Side-chain swaps in a minibinder against an Activator of Hsp90 ATPase homologue

The binder covers a surface of strands, neighboring helices and loops, where aromatic and aliphatic side chains lie among charged ones. This surface belongs to the Activator of Hsp90 ATPase homologue 1/2-like C-terminal domain-containing protein from Micrococcaceae.

Target sequence: MGISVRDEESGLQFSRVFDAPPEVVFACLTQPEHLTHFWARLGASAPTDDIRIDPRPGGRFETLIINNESGATYATRSVFLEVQAPNSLVWHEKHTNMTVSITLAALPAGKTLFHLHQTNVPDIVRLPRNQAGFKTTLDKLADYLHHLTQGAQQ

Starting 85-residue minibinder: MSEEQKELNKELLEKATEKLKEAGLSKEVEEIAIRQAKQELDNSGQDTGGYPEELEPLVDSEAFKEAFKLLNIVAKVIRELEAKR

In silico complex, binder last:
Amino acid sequence: MGISVRDEESGLQFSRVFDAPPEVVFACLTQPEHLTHFWARLGASAPTDDIRIDPRPGGRFETLIINNESGATYATRSVFLEVQAPNSLVWHEKHTNMTVSITLAALPAGKTLFHLHQTNVPDIVRLPRNQAGFKTTLDKLADYLHHLTQGAQQ
Amino acid sequence: MSEEQKELNKELLEKATEKLKEAGLSKEVEEIAIRQAKQELDNSGQDTGGYPEELEPLVDSEAFKEAFKLLNIVAKVIRELEAKR
């Protein structure tokens, strides 16, 4: 269950094994009713009604993130470049000019190797506190996937 | 967020604001940069491809683009102050 992080001049990479097959992980990453359960760092929320996601080339990926304590909002605006269900998502964020790539590779026993690669990453995003925050997003996804599959385990 | 983290974020914002003011920026660019810095501190650990929602009317402006480049100053302040802990 560990998260591996590589912080290099070429970008940031996050890797993790999830206890669900790629089709399930992909659905969680592309549907607002799933995203709202994990798509924000611990202590923040992404309300379902404010998630716009059209997982196809040229489709929008837009959210509002709300700090649960202060109520402050943070708008994200991206466009998909590539979508290959259930194994690949690529999107571009306008104001940072970052590209985010996710690959989902099937592993034995119904698991997935998740790999996320961010390129053209601003210095502020590279800070340890921001990397730590995204790790909590991945922990929330792991917990959510566990709950989704708990009745099917054995 | 813990009270300790709230106090650190307040200190970080104050120091980042001082550094941004020392940069000799136009008032418009300075104000946008400070709002972006507050957003980063309030929502740290989230993708920074976004911006405070109230800045949506300004996102295509030159002032916004210039202010975004100045987040390196904020990053340096955060790195320095967190290293002292």
């Amino acid at each position: 269950m560990g998260i591996s992080v590589r912080d290099e001049e070429s970008g940031l990479q996050f890797s993790r094994v999830f206890d669900a097959p790629p089709e399930v992980v992909f659905a969680c990453l592309t549907q607002p009713e799933h995203l709202t359960h994990f798509w924000a760092r611990l202590g923040a929320s992404a309300p379902t009604d404010d998630i716009r996601i059209d997982p196809r080339p040229g489709g929008r990926f837009e959210t509002l993130i709300i700090n649960n304590e202060s109520g402050a909002t943070y708008a994200t605006r991206s466009v998909f470049l590539e979508v290959q269900a259930p194994n690949s998502l690529v999107w571009h964020e306008k104001h940072t000019n970052m590209t985010v790539s996710i690959t989902l590779a099937a592993l034995p026993a119904g698991k997935t190797l998740f790999h996320l690669h961010q390129t053209n990453v601003p210095d502020i995003v590279r800070l340890p506190r921001n990397q730590a925050g995204f790790k909590t997003t991945l922990d929330k996804l792991a917990d959510y996937l566990h709950h989704l599959t708990q009745g099917a385990q054995q | 967020m813990s009270e300790e983290q709230k106090e650190l974020n307040k200190e970080l914002l104050e120091k980042a604001t001082e550094k941004l003011k020392e940069a000799g920026l136009s008032k418009e660019v300075e104000e946008i940069a400070i709002r972006q810095a507050k957003q980063e501190l309030d929502n740290s650990g989230q993708d920074t491809g976004g911006y405070p929602e109230e800045l949506e009317p300004l996102v295509d402006s030159e002032a916004f683009k210039e202010a975004f480049k100045l987040l390196n100053i904020v990053a340096k302040v955060i790195r320095e102050l967190e290293a002292k802990r």

All structures and outcomes here come from comparing computed models, not from measurement. Each candidate is built on and judged against the incumbent, the best design so far.

Candidate 1 is p.Gln39Trp/p.Asn43Trp, in helix 2. Binder Gln39 hydrogen-bonds to the backbone of target Thr73, and binder Asn43 rests against target Tyr74. Claim: this candidate is predicted to bind better than the start. Agree or disagree?

Result: Disagree; it is about equal, and the start remains the incumbent. Binder Trp39 meets target Tyr74, and Trp43 meets target Arg41 and Asn67. Contacts lost by binder Asp42 and Gln46 may offset this packing.

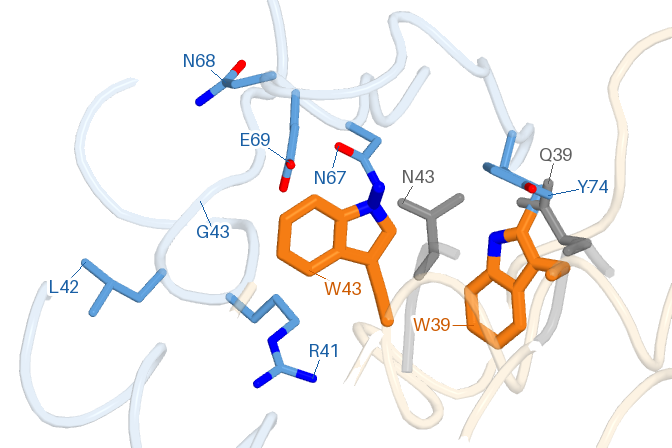
The p.Gln39Trp/p.Asn43Trp swaps, with old side chains gray, new ones orange, and target residues including Arg41, Asn67 and Tyr74 blue. Dashes in these pictures mark polar contacts in a single prediction; the discussion ignores those that don't recur across predictions.

Candidate 2, p.Val59Ala, shortens a helix 3 residue that grazes target His95. Is its predicted binding worse than the incumbent's?

Result: Yes, far worse, with no reliable placement on the target. So slight a contact hardly explains this; valine may support the binder's own fold.

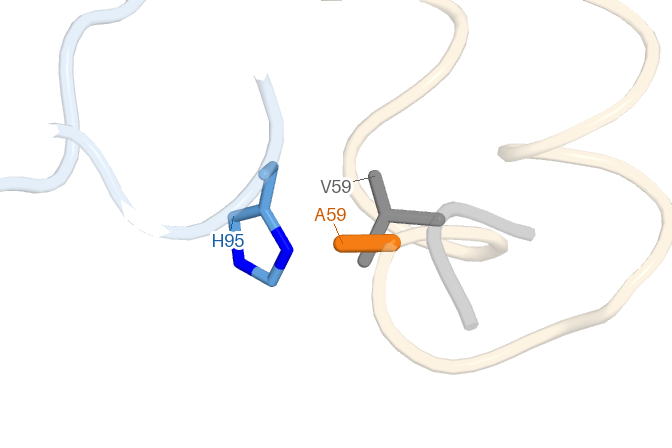
The p.Val59Ala swap beside target His95.

Candidate 3, p.Asn72Thr, changes a helix 4 residue that brushes target Asp123. Is predicted binding up, down or flat?

Result: Up, and the swap is carried forward. Threonine touches Asp123 just as lightly, while the backbone of binder Gly50 gains a hydrogen bond to target His95. That bond also appears in candidate 1, so the cause is unclear.

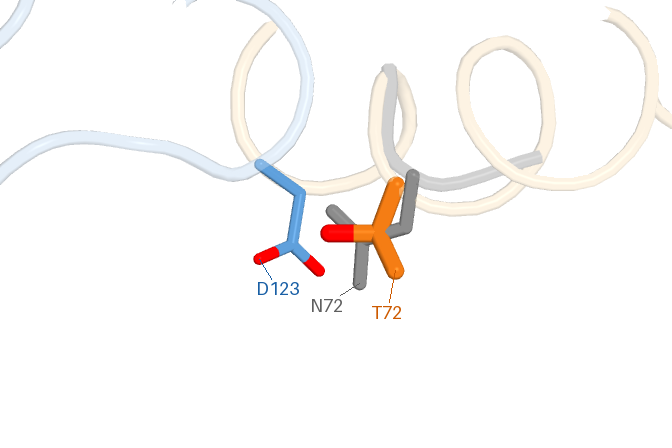
The p.Asn72Thr swap beside target Asp123.

Candidate 4 is p.Tyr51His, in the loop after helix 2. The tyrosine pairs backbone to backbone with target Ala75 and lies against target Ala75, Arg77 and His95. Does the swap leave predicted binding unchanged?

Result: No, it falls sharply, and no dependable pose emerges. Histidine's smaller, more polar ring may fill this site poorly.

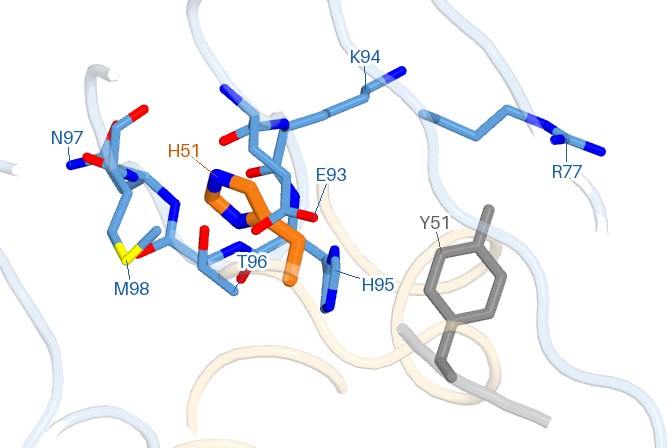
The p.Tyr51His swap overlaid on the incumbent's pose, near target Arg77 and His95.

Candidate 5, p.Tyr51Arg, replaces the same tyrosine against target Ala75, Arg77 and His95. Is it modelled as a tighter or looser binder than the incumbent?

Result: Far looser, with its placement uncertain. A flexible, positive side chain is probably a poor substitute for a ring beside the target's positive Arg77.

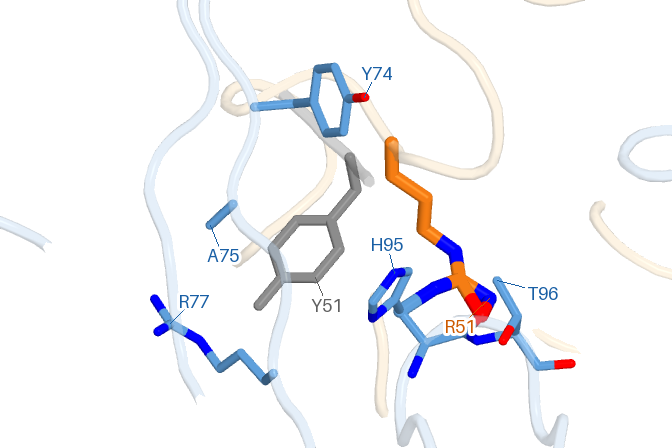
The p.Tyr51Arg swap near target Ala75, Arg77 and His95.

Candidate 6, p.Glu56Leu, replaces a helix 3 glutamate that forms a salt bridge with target Arg77. Which tag fits its predicted binding: better, worse or tie?

Result: Worse, by a wide margin, and without a trustworthy pose. Leucine cannot pair with arginine's charge, which suggests that the bridge matters.

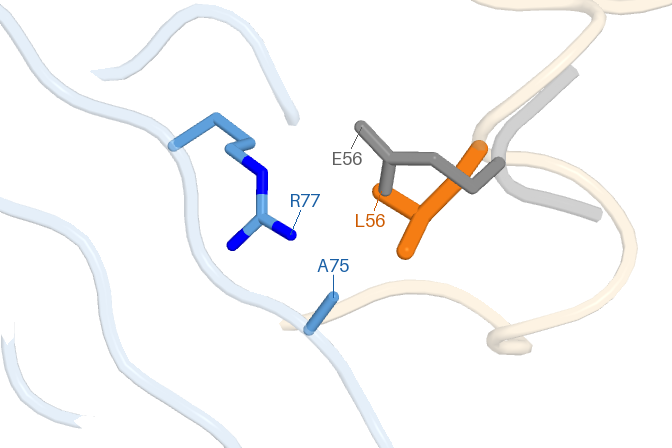
The p.Glu56Leu swap near target Ala75 and Arg77.

Candidate 7, p.Pro52Tyr, changes a loop residue that skims target Thr73 and Tyr74. Claim: it is predicted to outbind the incumbent. Agree or disagree?

Result: Disagree; it fares far worse and finds no convincing position. Proline may hold the loop in shape, or tyrosine may be too bulky here.

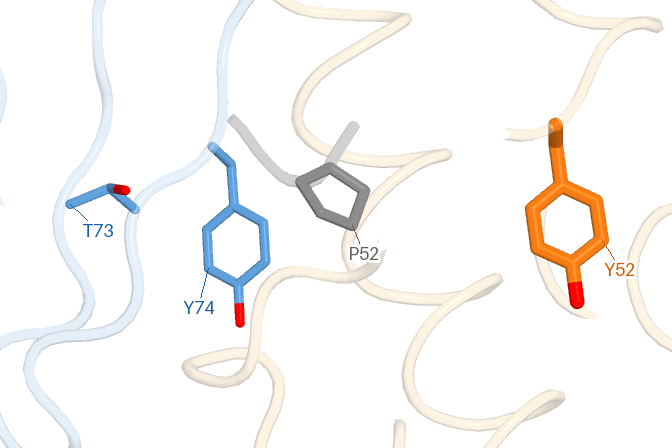
The p.Pro52Tyr swap overlaid on the incumbent's pose, near target Thr73 and Tyr74.

Candidate 8, p.Tyr51Phe, removes the hydroxyl from the loop ring lying against target Ala75, Arg77 and His95. Is its predicted binding worse than the incumbent's?

Result: No, they are comparable, and tyrosine stays. Phenylalanine keeps the packing and backbone pairing, although binder Gly50 and Phe68 lose contacts with target His95. The six-membered ring apparently matters more than the hydroxyl.

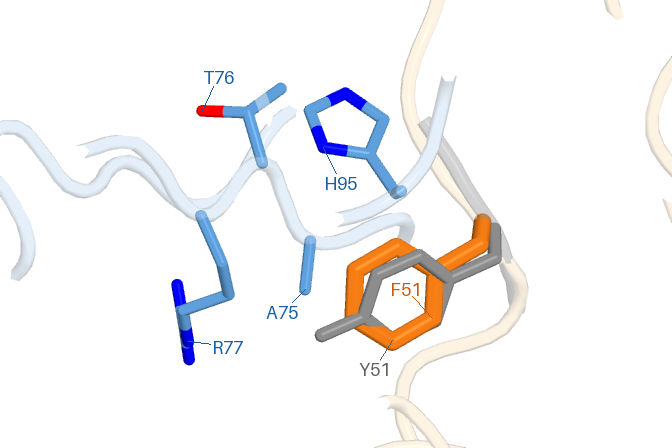
The p.Tyr51Phe swap near target Ala75, Arg77 and His95.

Candidate 9, p.Asp47Gly, removes a loop side chain that just reaches target Phe134. Is modelled binding up, down or flat?

Result: Up, making this the incumbent. The backbones of binder Gly47 and Gly49 now hydrogen-bond to target Gln118 and Glu93, respectively, and binder Val59 settles against target His95. Glycine's flexibility and lack of charge may let the loop fit closer.

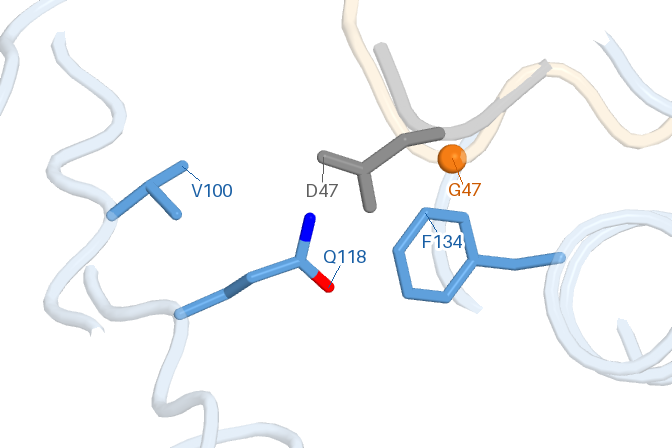
The p.Asp47Gly swap near target Val100, Gln118 and Phe134.

Candidate 10, p.Leu71Met, alters a helix 4 residue resting on target Ile124. Does it leave predicted binding unchanged?

Result: Yes, essentially, so leucine stays. Methionine makes the same contact, suggesting that either hydrophobic side chain suffices.

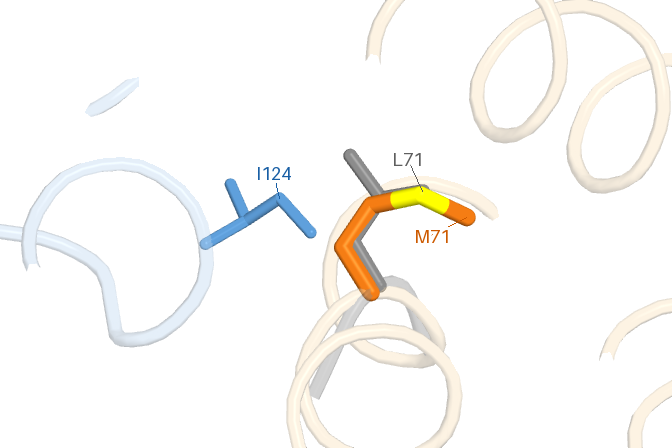
The p.Leu71Met swap beside target Ile124.

Candidate 11 is p.Leu12Ile/p.Gln39Gly. Binder Leu12, in helix 1, grazes target Arg129, while binder Gln39 now leans on target Tyr74. Is predicted binding tighter or looser than the incumbent's?

Result: Tighter, and both swaps are kept. The new residues only brush those same partners, but binder Asp42 gains packing with target Ala72, and binder Ile78 with target Arg129. The binder may seat itself differently; neither swap can be credited alone.

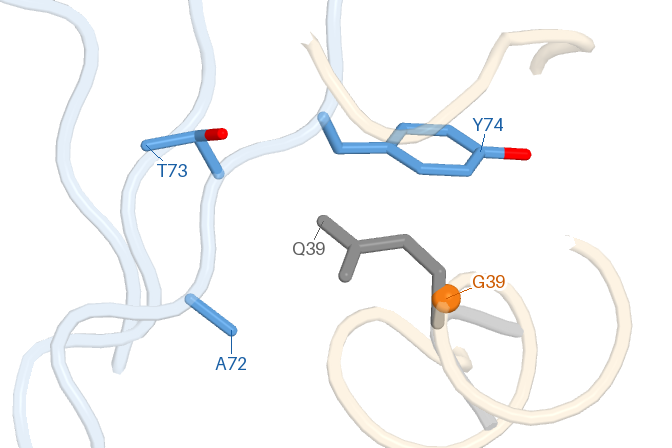
The p.Gln39Gly swap near target Ala72, Thr73 and Tyr74.

Candidate 12, p.Gly39Ala, adds a methyl group where helix 2 scarcely meets target Tyr74. Which tag fits the prediction: better, worse or tie?

Result: Tie, so glycine stays. Alanine sits against Tyr74, and binder Gln46 and Thr48 gain hydrogen bonds to the target. These extra contacts apparently add little.

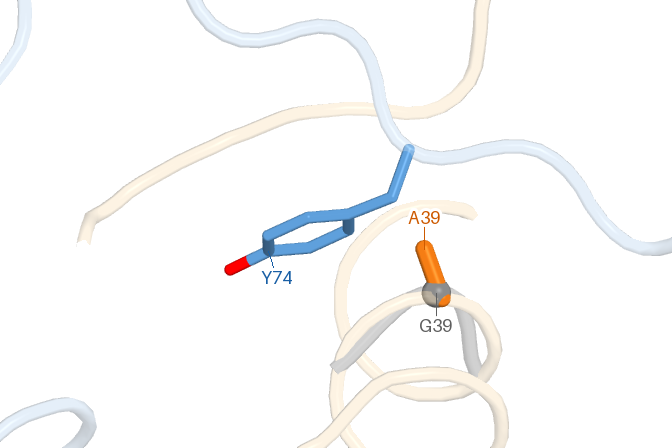
The p.Gly39Ala swap beside target Tyr74.

Candidate 13 is p.Leu8Phe/p.Gly39Asn. Binder Leu8, in helix 1, lightly touches target Arg129, as binder Gly39 does target Tyr74. Claim: predicted binding improves. Agree or disagree?

Result: Disagree; it is about equal, and neither swap is kept. Phenylalanine remains peripheral, while asparagine hydrogen-bonds to the backbone of target Thr73. Binder position 39 seems tolerant, though paired effects could cancel.

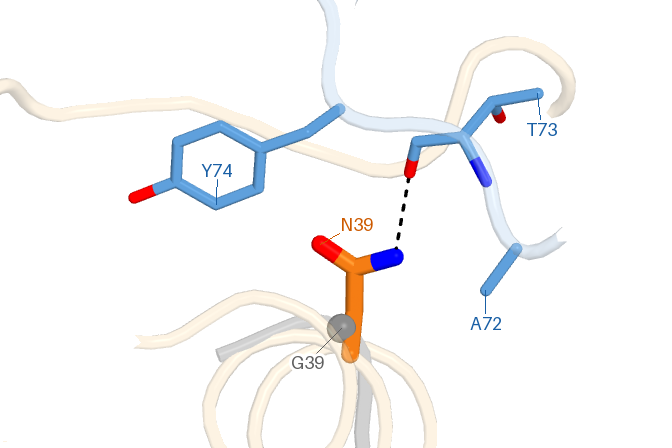
The p.Gly39Asn swap near target Ala72, Thr73 and Tyr74.

Candidate 14, p.Gln46Ile, changes a loop residue nestled against target Ile65 and Tyr74. Is it predicted to bind worse than the incumbent?

Result: No, they are comparable, and glutamine stays. Isoleucine retains only the Ile65 contact. Binder Asp42 takes over from Glu40 in engaging target Tyr74, possibly an even trade.

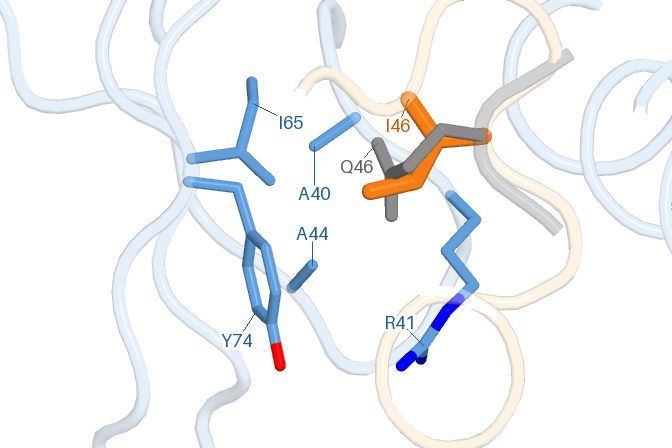
The p.Gln46Ile swap near target Arg41, Ile65 and Tyr74.

Candidate 15, p.Gly50Trp, enlarges a loop residue whose backbone hydrogen-bonds to target Tyr74. Is expected binding up, down or flat?

Result: Flat, and the incumbent stands. Tryptophan lies against Tyr74, and its backbone bonds to target His95. Binder Asp42 gains hydrogen bonds while binder Glu40 loses its hold on target Tyr74, so the changes may balance.

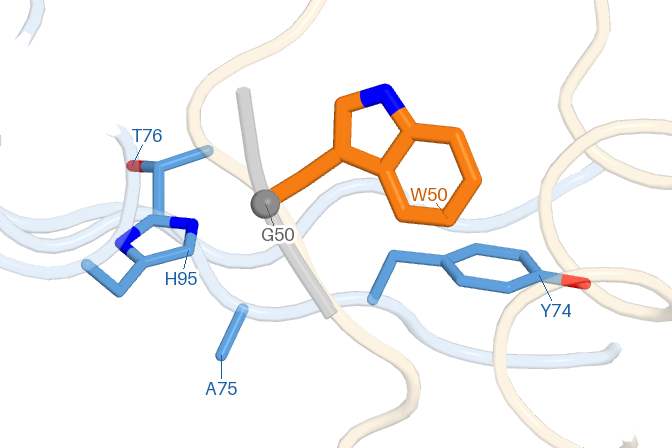
The p.Gly50Trp swap near target Tyr74 and His95.

Candidate 16 is p.Gly50Ala/p.Tyr51Phe. In the binder's loop, the glycine bonds to target Tyr74, and the tyrosine contacts target Ala75, Arg77 and His95. Do the swaps leave predicted binding unchanged?

Result: Yes, roughly, and neither is kept. Alanine makes only glancing contacts, while phenylalanine preserves those of tyrosine, again suggesting that the ring is what counts.

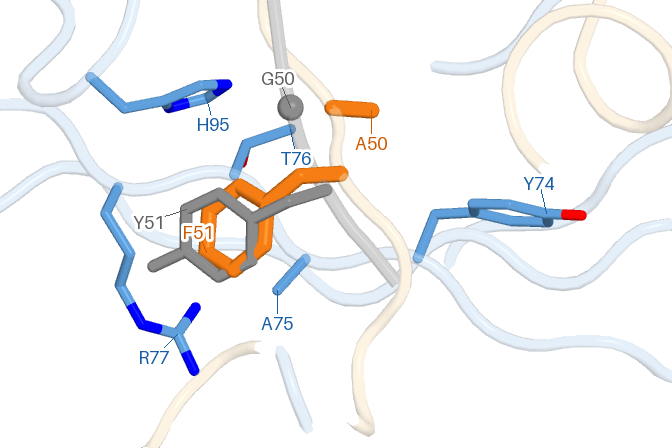
The p.Gly50Ala/p.Tyr51Phe swaps near target Tyr74, Ala75, Arg77 and His95.

The best design overall is candidate 11, carrying p.Leu12Ile/p.Gln39Gly/p.Asp47Gly/p.Asn72Thr. It has a confidently modelled interface and is predicted to bind far better than the start.

Its sequence: MSEEQKELNKEILEKATEKLKEAGLSKEVEEIAIRQAKGELDNSGQGTGGYPEELEPLVDSEAFKEAFKLLTIVAKVIRELEAKR

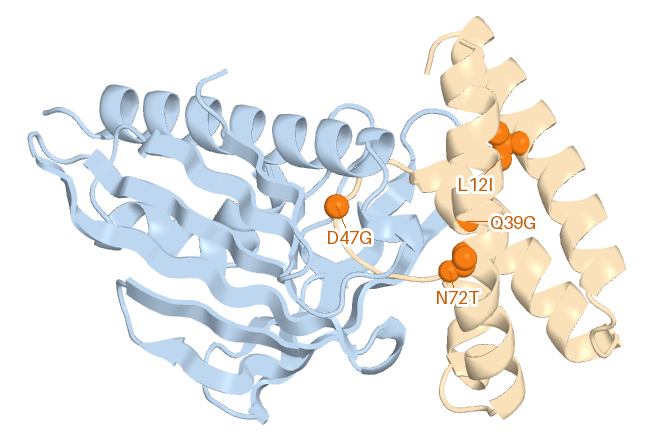
The whole final complex, with the target pale blue, the binder pale orange and side chains that differ from the start as orange spheres.

The predictions favor tyrosine or phenylalanine at binder position 51, against target Ala75, Arg77 and His95, supported by binder Pro52, Val59 and the acidic Glu56. They also favor glycine at 47, where the loop bonds through its backbone, and Ile12 together with Gly39, although alanine serves about as well at 39. Binder Thr72 is favored too, and in the final model it hydrogen-bonds to target Asp123.

Along helix 4, the model places hydrophobic binder residues Phe64, Phe68, Leu71, Val74, Ala75 and Ile78 across target His95, Pro122, Ile124 and Leu127. Binder Lys6, Asp60 and Glu82 form salt bridges with target Glu69, Lys94 and Arg129, respectively. Of these binder positions only 71 is varied, so their individual importance is uncertain.

Added bulk at binder positions 39, 43 and 50 brings no predicted gain in the combinations tried. The swaps to avoid, according to the predictions, are histidine or arginine at 51, tyrosine at 52, leucine at 56 and alanine at 59.